The target is an ACB domain-containing protein from Leeuwenhoekiella.

Target sequence: MTKEQLDKEFKAAYEKASATTQALPQDIQLLLYAYYKQGNHKSKIIPIETIKENDLRSAFKYNALIQIKGLSATEAKKEYIKLVAQHIP

Starting minibinder sequence: MSVKEFKKLLKKVKGMSDKEKAKTLKKVFKKELKKRKSFKSVPDSKKNNYAESNSQLIAYFLKKKKFKSSSTKLLADIVEANMEAFAKYVKSR

Backbone model:
Amino acid sequence: MTKEQLDKEFKAAYEKASATTQALPQDIQLLLYAYYKQGNHKSKIIPIETIKENDLRSAFKYNALIQIKGLSATEAKKEYIKLVAQHIP
Amino acid sequence: MSVKEFKKLLKKVKGMSDKEKAKTLKKVFKKELKKRKSFKSVPDSKKNNYAESNSQLIAYFLKKKKFKSSSTKLLADIVEANMEAFAKYVKSR
């Protein structure tokens, strides 16, 4: 699979996931979020002190990013596409 | 970990110092991860690192002015989802 084809499939998967009204399990939602951010080189680790009070969802999304920070952007795109295909037919 | 079990854990650590909260939470999550079938193949070092980061995050939110009791169910649900997301990630590697 070429980089161009991978990026095309990644964009298509994102559009499909964004358009869905299907209720996804929270662990799948966290993985999709983390893989998307990592695939776009947007998984920068910020100081925990900057997370706003009562923003628990953002805090645990941040924690998911920490757990996958070793994954390359290419690998993250592939995992994102796979996970969307599995859960959003 | 059930919401009921998580509520009991939060009550248990409420009177502890920030350092003791994080230590106690880490112990509890290490035991939880060892019990989970989804974590059977996960190396202990990765379980420990996850338990440490998760416990520090929870301890941070349990400080005064950082955590409302009405958020306990949401926190429990997110912690559960984070554990299973991590298990799925490790298995995909």
């Amino acid at each position: 699979m070429t980089k161009e084809q991978l990026d095309k499939e990644f964009k298509a998967a994102y559009e499909k996931a964004s358009a869905t009204t299907q209720a996804l399990p929270q662990d799948i939602q966290l993985l999709l979020y983390a893989y998307y951010k990592q695939g776009n080189h947007k998984s920068k680790i910020i100081p925990i002190e900057t997370i706003k009070e009562n923003d628990l969802r953002s805090a645990f999304k941040y924690n998911a990013l920490i757990q996958i920070k070793g994954l390359s952007a290419t690998e993250a795109k592939k995992e994102y596409i796979k996970l969307v295909a599995q859960h959003i037919p | 970990m059930s919401v009921k079990e998580f509520k009991k854990l939060l009550k248990k650590v409420k009177g502890m110092s920030d350092k003791e909260k994080a230590k106690t939470l880490k112990k509890v999550f290490k035991k939880e991860l060892k019990k989970r079938k989804s974590f059977k193949s996960v190396p202990d070092s990765k379980k420990n690192n996850y338990a440490e980061s998760n416990s520090q995050l929870i301890a941070y939110f349990l400080k005064k002015k950082k955590f409302k009791s009405s958020s306990t169910k949401l926190l429990a649900d997110i912690v559960e989802a984070n554990m299973e997301a991590f298990a799925k990630y490790v298995k995909s590697r």

All structures and binding outcomes here are computed predictions, and none has been measured in an experiment.

## Mutant 1: S53T, E84K and K88R

Benchmarked against the starting design, the mutant with S53T, E84K and K88R ranks higher for predicted binding and becomes the incumbent, the design on which further swaps are made. In binder helix 3, position 53 trades a hydrogen bond to target N63 for glancing contacts. In helix 4, position 84 stays against target D27, while position 88 loses its salt bridge to D27 but keeps target I28 and L31. A design can therefore improve while losing polar bonds, although no single swap can take the credit.

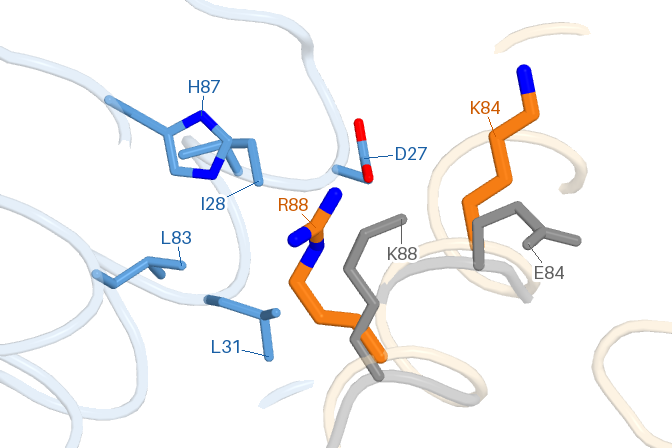
Binder swaps K88R and E84K near target D27, I28 and L31, with old side chains gray, new ones orange and target residues blue. The close-ups each come from a single predicted structure, whose polar contacts are dashed; the description keeps to bonds found in a majority of the models.

## Mutant 2: A85F

Predicted affinity after A85F stands far below that of the incumbent. The alanine in helix 4 sits against target D27, L30 and L31, and with phenylalanine the binder cannot be placed reliably. A space that suits a methyl group probably cannot hold a ring.

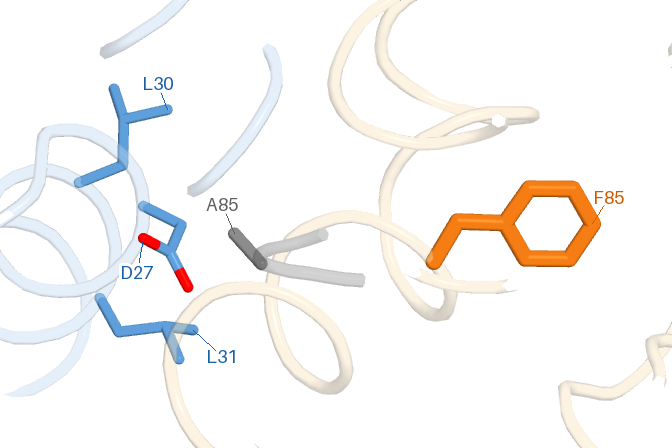
A85F laid onto the incumbent's pose, beside target D27, L30 and L31.

## Mutant 3: F61W

Let's talk about F61W. It is predicted to hurt binding badly. The phenylalanine in helix 3 rests on target L56 and A59, whereas the mutant has no trustworthy bound structure. Tryptophan is also hydrophobic, so its larger size is the likelier problem.

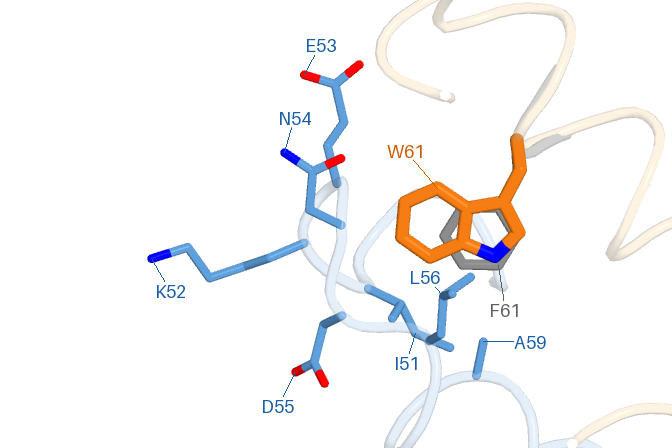
F61W with target L56, A59 and neighboring residues.

## Mutant 4: I78L

Compared with the incumbent, I78L ranks higher for predicted binding and is carried forward. Both side chains reach from helix 4 to target L56, R57 and F60. Leucine branches farther from the backbone, which may fit this patch better or favor the helix, but the unchanged contacts do not settle the question.

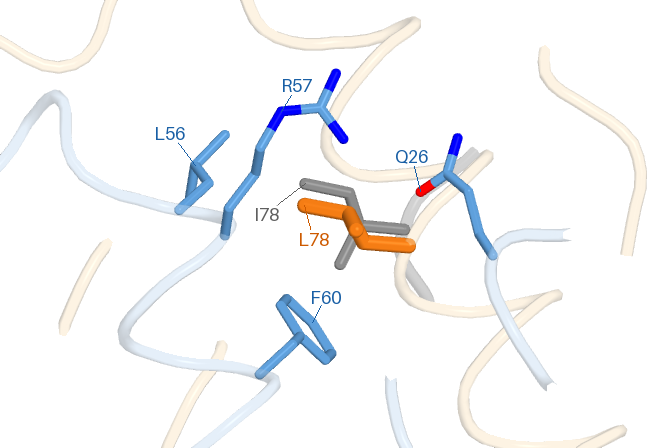
I78L with target L56, R57 and F60.

## Mutant 5: K64Y

After K64Y, computed affinity falls far below the incumbent's. The lysine, in a binder loop, lies against target E53, and the tyrosine version finds no dependable placement. Removing a positive charge beside an acidic residue is a plausible cause.

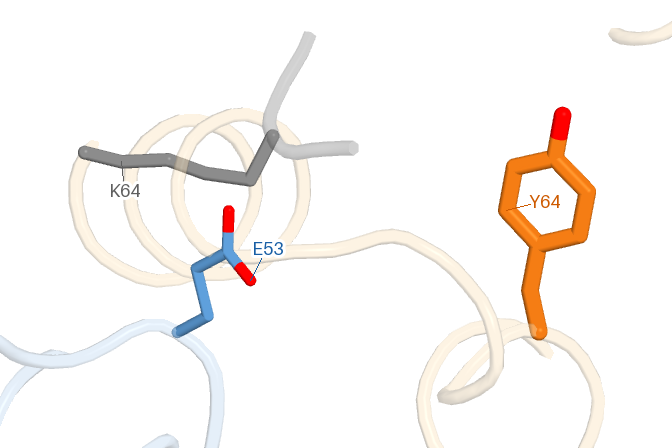
K64Y overlaid on the incumbent's pose, beside target E53.

## Mutant 6: Y89F

Consider Y89F, which is predicted to weaken binding greatly. Either ring, on helix 4, contacts target Y35, I68 and L71. The swap removes only a hydroxyl group, so that group seems to matter, though the contacts do not show why.

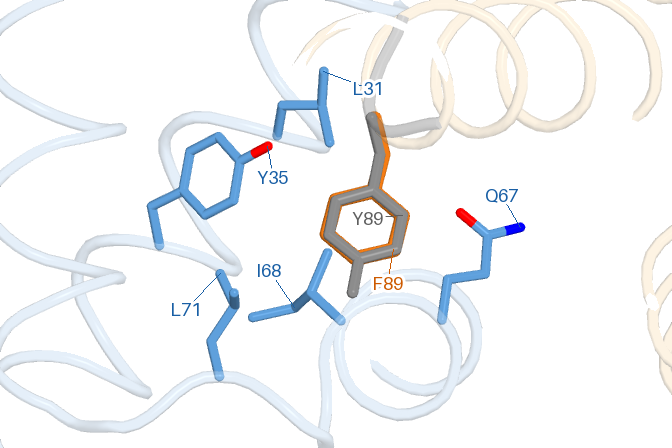
Y89F with target Y35, I68 and L71.

## Mutant 7: R93W

Set against the incumbent, R93W ranks far lower for predicted binding. The binder's terminal arginine leans on target L71 and forms a salt bridge with target E75. With tryptophan the bound arrangement is uncertain, perhaps because a neutral ring cannot replace that charge pairing.

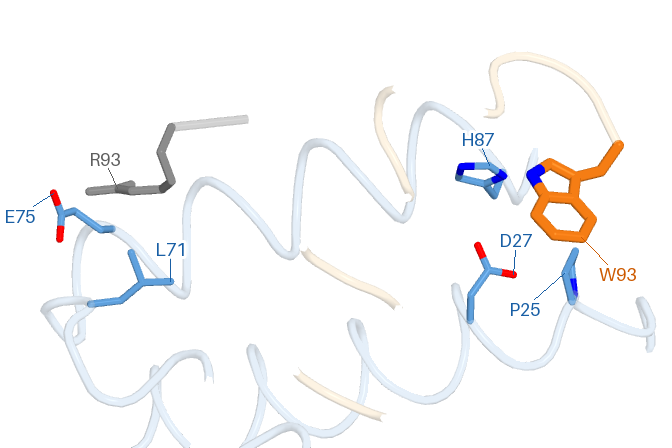
R93W laid onto the incumbent's pose, with target residues including L71 and E75.

## Mutant 8: Y60I, L78K and A85K

Modelled affinity after Y60I, L78K and A85K stands far below the incumbent's, and no reliable complex emerges. In the incumbent, Y60 lies against target I48 and E49 and hydrogen-bonds to the I48 backbone, which an isoleucine side chain cannot do. The lysines bring charge to positions facing hydrophobic target residues: L56 and F60 for position 78, and L31 for position 85. Any of the three could be responsible.

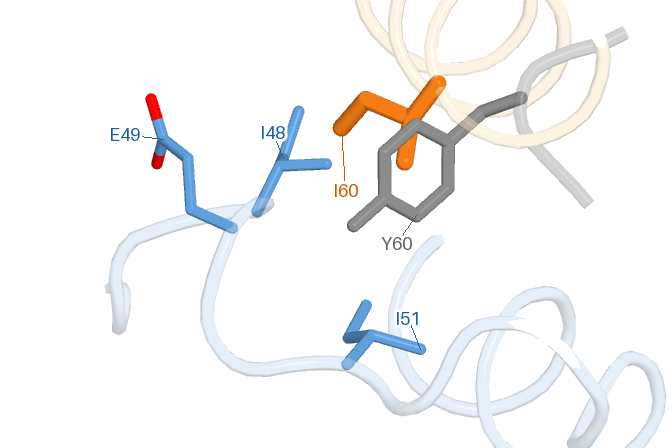
Y60I with target I48, E49 and I51.

## Mutant 9: R93M

Let's look at R93M. It is expected to hurt binding severely. Methionine could in principle cover target L71 as arginine does, but it cannot form the salt bridge to target E75, and the mutant has no convincing placement. A long, flexible side chain is apparently not enough.

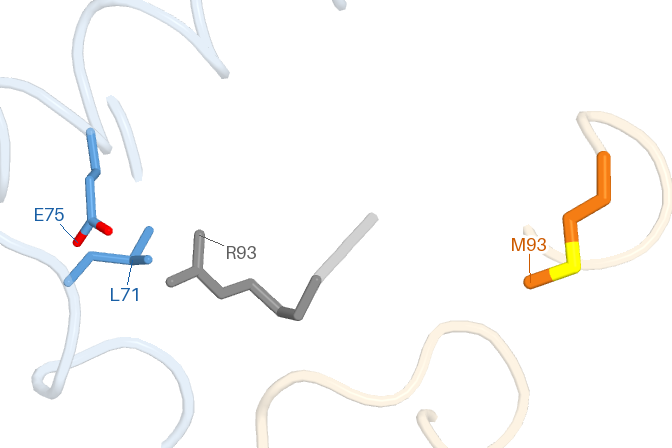
R93M overlaid on the incumbent's pose, beside target L71 and E75.

## Mutant 10: D77T

Benchmarked against the incumbent, D77T ranks far lower for computed binding. The aspartate in helix 4 only grazes target Q26, yet the mutant cannot be positioned with confidence. So faint a contact does not explain the loss. Threonine's weak preference for helices, or the missing charge, may contribute.

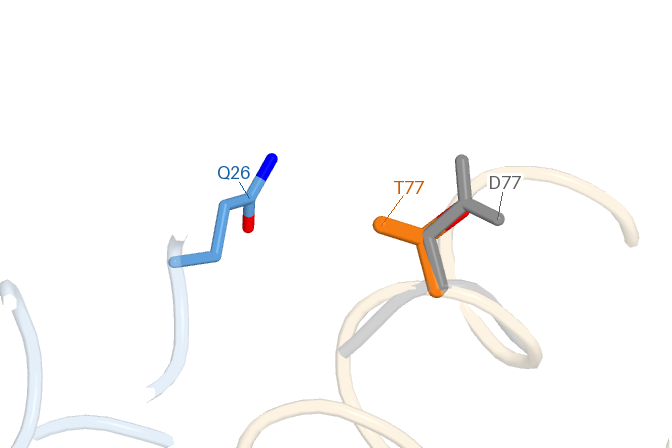
D77T with target Q26.

## Mutant 11: T72L, V79A and N82S

With T72L, V79A and N82S, predicted affinity stands below the incumbent's. All three lie in helix 4, where position 72 makes no consistent target contact before or after. A79 only brushes target F60, on which the valine rests. S82 keeps contact with F60 but lacks the asparagine's hydrogen bond to target N63. Either loss could matter, and this mutant does not separate them.

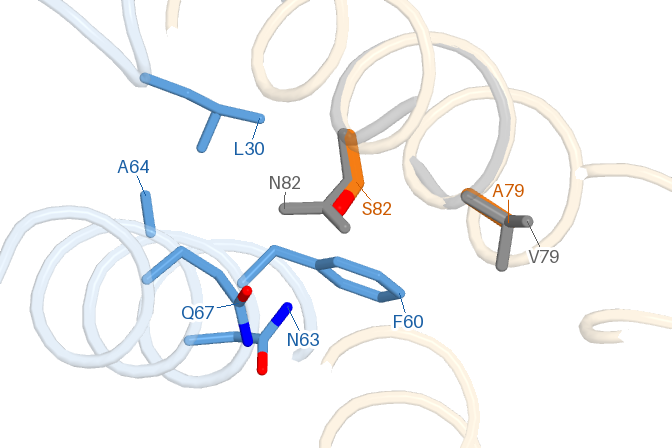
N82S and V79A with target F60, N63 and nearby residues.

## Mutant 12: R88K

Let's talk about R88K. It is predicted to damage binding heavily. The arginine lies along target I28 and L31, and restoring lysine leaves the complex poorly defined. Arginine's broad, flat tip may cover these residues better. Lysine does bridge to target D27 in the starting design, so its effect probably depends on the surrounding swaps.

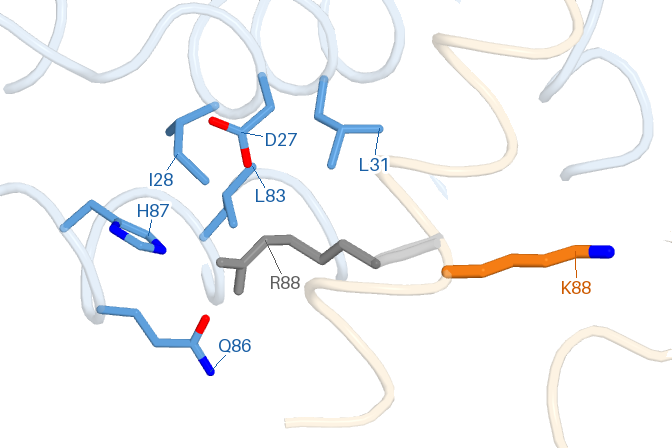
R88K laid onto the incumbent's pose, near target D27, I28 and L31.

## Mutant 13: S71F, L75Y and N82F

Relative to the incumbent, the mutant with S71F, L75Y and N82F ranks far lower for predicted binding. Beforehand, binder S71 skims target L56, binder L75 covers target L56 and F60, and binder N82 meets target F60 and N63. With three aromatic rings there, no credible complex forms. Crowding along helix 4 is plausible, but no one swap can be blamed.

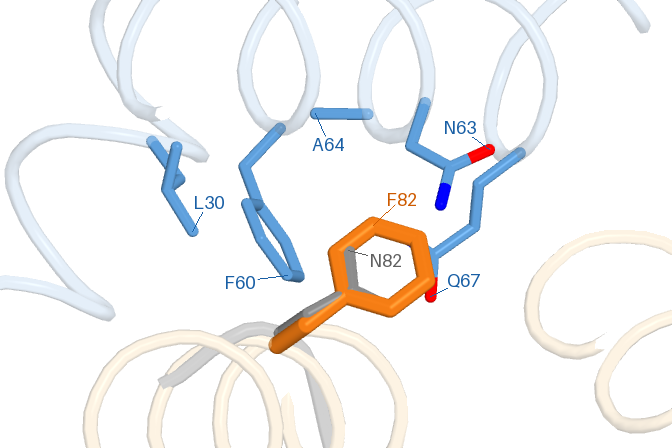
N82F with target F60, N63 and Q67.

## Mutant 14: A81L

Expected affinity after A81L drops far below that of the incumbent. The alanine tucks against target Q26 and D27, while leucine leaves the binder's position uncertain. Like binder A85 one turn along, this site seems to have little spare room.

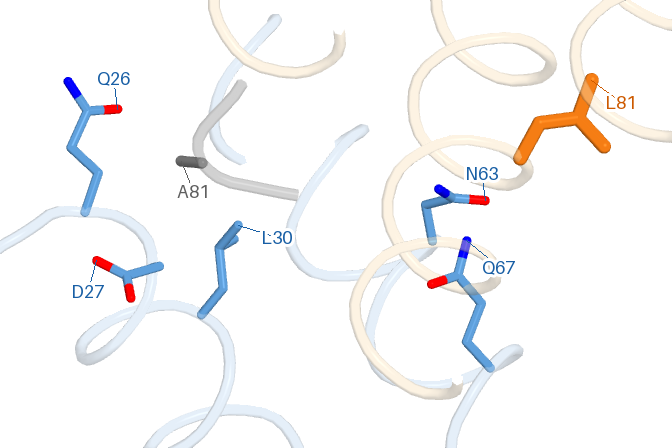
A81L overlaid on the incumbent's pose, near target Q26 and D27.

## Mutant 15: F86L

Take F86L, which is predicted to hurt binding badly. The phenylalanine in helix 4 lies against target Q67, and the leucine version has no dependable bound structure. A flat ring may offer glutamine a surface that a smaller, branched side chain cannot.

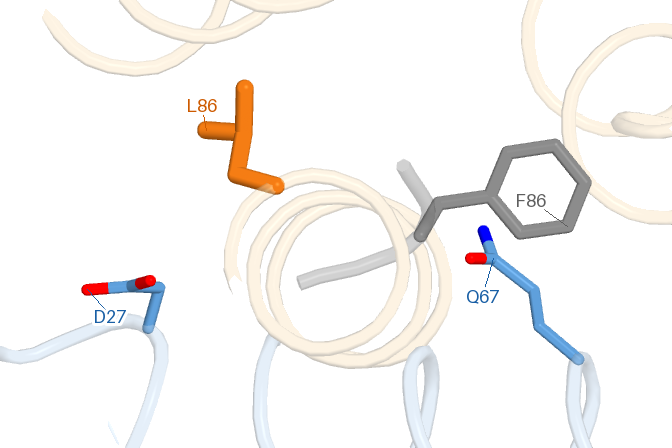
F86L laid onto the incumbent's pose, with target D27 and Q67.

## Mutant 16: R93K

Against the incumbent, R93K ranks far lower for modelled binding. Lysine retains contact with target L71 but loses the salt bridge to target E75, despite its positive charge. Together with the tryptophan and methionine results, this suggests that arginine's reach and hydrogen-bonding geometry matter here.

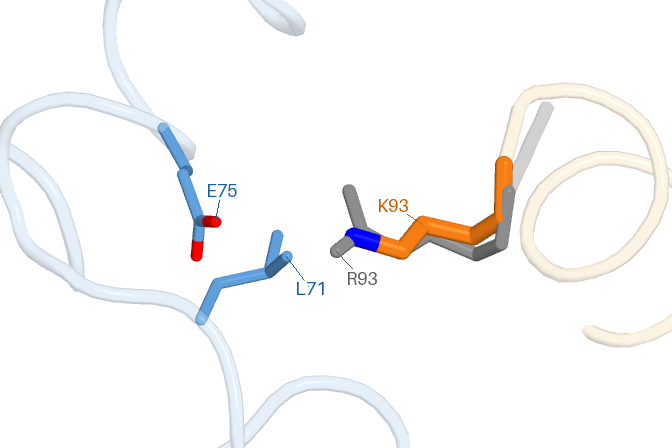
R93K with target L71 and E75.

## Mutant 17: N49F

Predicted affinity after N49F stands above the incumbent's, and the swap is kept. The asparagine in helix 3 has no lasting target contact, whereas phenylalanine settles on target Q67. Nearby, binder N54 gains a hydrogen bond to Q67 and binder Y50 largely loses touch with it. The gain may come from the ring, this rearrangement or both.

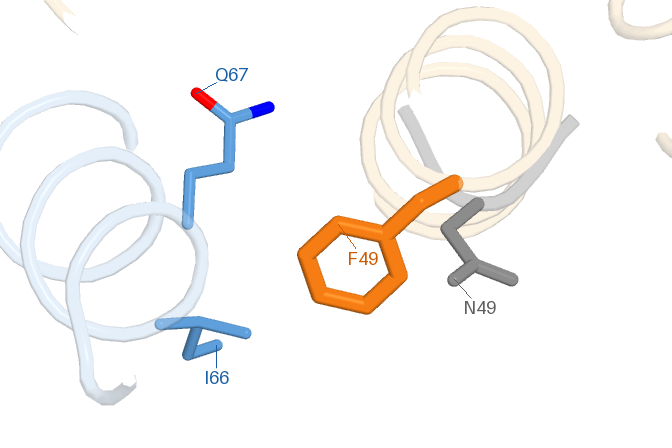
N49F with target I66 and Q67.

## Mutant 18: Y50F, L57T, F61L and N82S

Let's talk about Y50F, L57T, F61L and N82S. Together they are predicted to help binding, and this mutant becomes the incumbent. F50 rests on target Q67, which the tyrosine only brushes. T57 gives up target I48 and F60, keeps A59 and gains a hydrogen bond to N63. L61 keeps target A59 but loses L56. S82 stays on target F60 without the asparagine's hydrogen bonds to N63 and Q67.

The new bond from T57 may compensate for N82S, a swap also present in the lower-ranked mutant 11, but none of the four is tested alone.

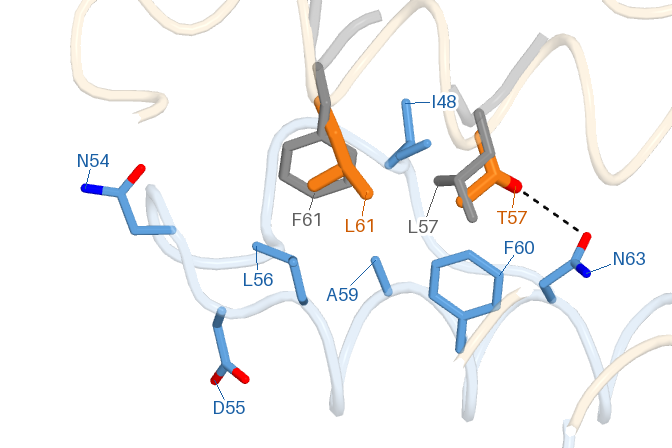
L57T and F61L with target L56, A59, F60 and N63.

## The resulting design

Mutant 18 is the overall best, with predicted binding far above that of the starting design. It carries N49F, Y50F, S53T, L57T, F61L, I78L, N82S, E84K and K88R.

Final sequence: MSVKEFKKLLKKVKGMSDKEKAKTLKKVFKKELKKRKSFKSVPDSKKNFFAETNSQTIAYLLKKKKFKSSSTKLLADLVEASMKAFARYVKSR

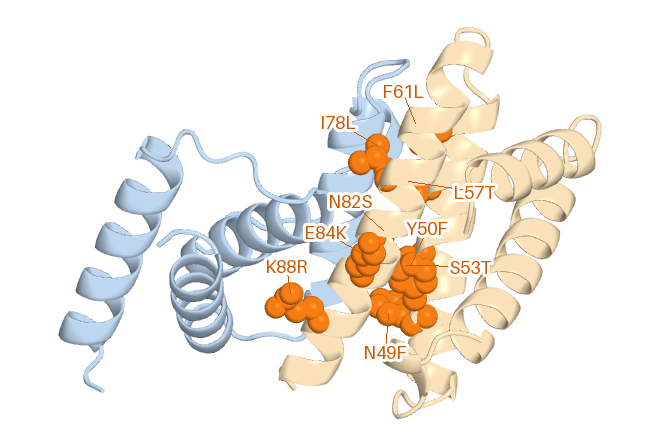
The final complex, with the target pale blue, the binder pale orange and side chains that differ from the start as orange spheres.

## What this target wants

The predictions favor an interface carried by binder helices 3 and 4. Medium-sized aliphatic side chains at binder positions 74, 75, 78 and 79 cover the patch around target L56 and F60, with leucine preferred to isoleucine at 78. Phenylalanines at binder positions 49, 50 and 86 surround target Q67, while binder T53, N54 and T57 supply hydrogen bonds to target N63 or Q67. Binder Y60 holds the backbone of target I48.

Elsewhere on the binder, the predictions favor alanine at 81 and 85, lysine at 64 beside target E53, and tyrosine at 89. They prefer arginine both at 88, over target I28 and L31, and at 93, where it bridges to target E75 and E79.

They disfavor added bulk at binder positions 61, 81 and 85, threonine at 77, and loading the contact face of helix 4 with several lysines or rings at once. Even conservative swaps call for care, since Y89F, F86L, R88K and R93K each carry a large predicted cost in binding.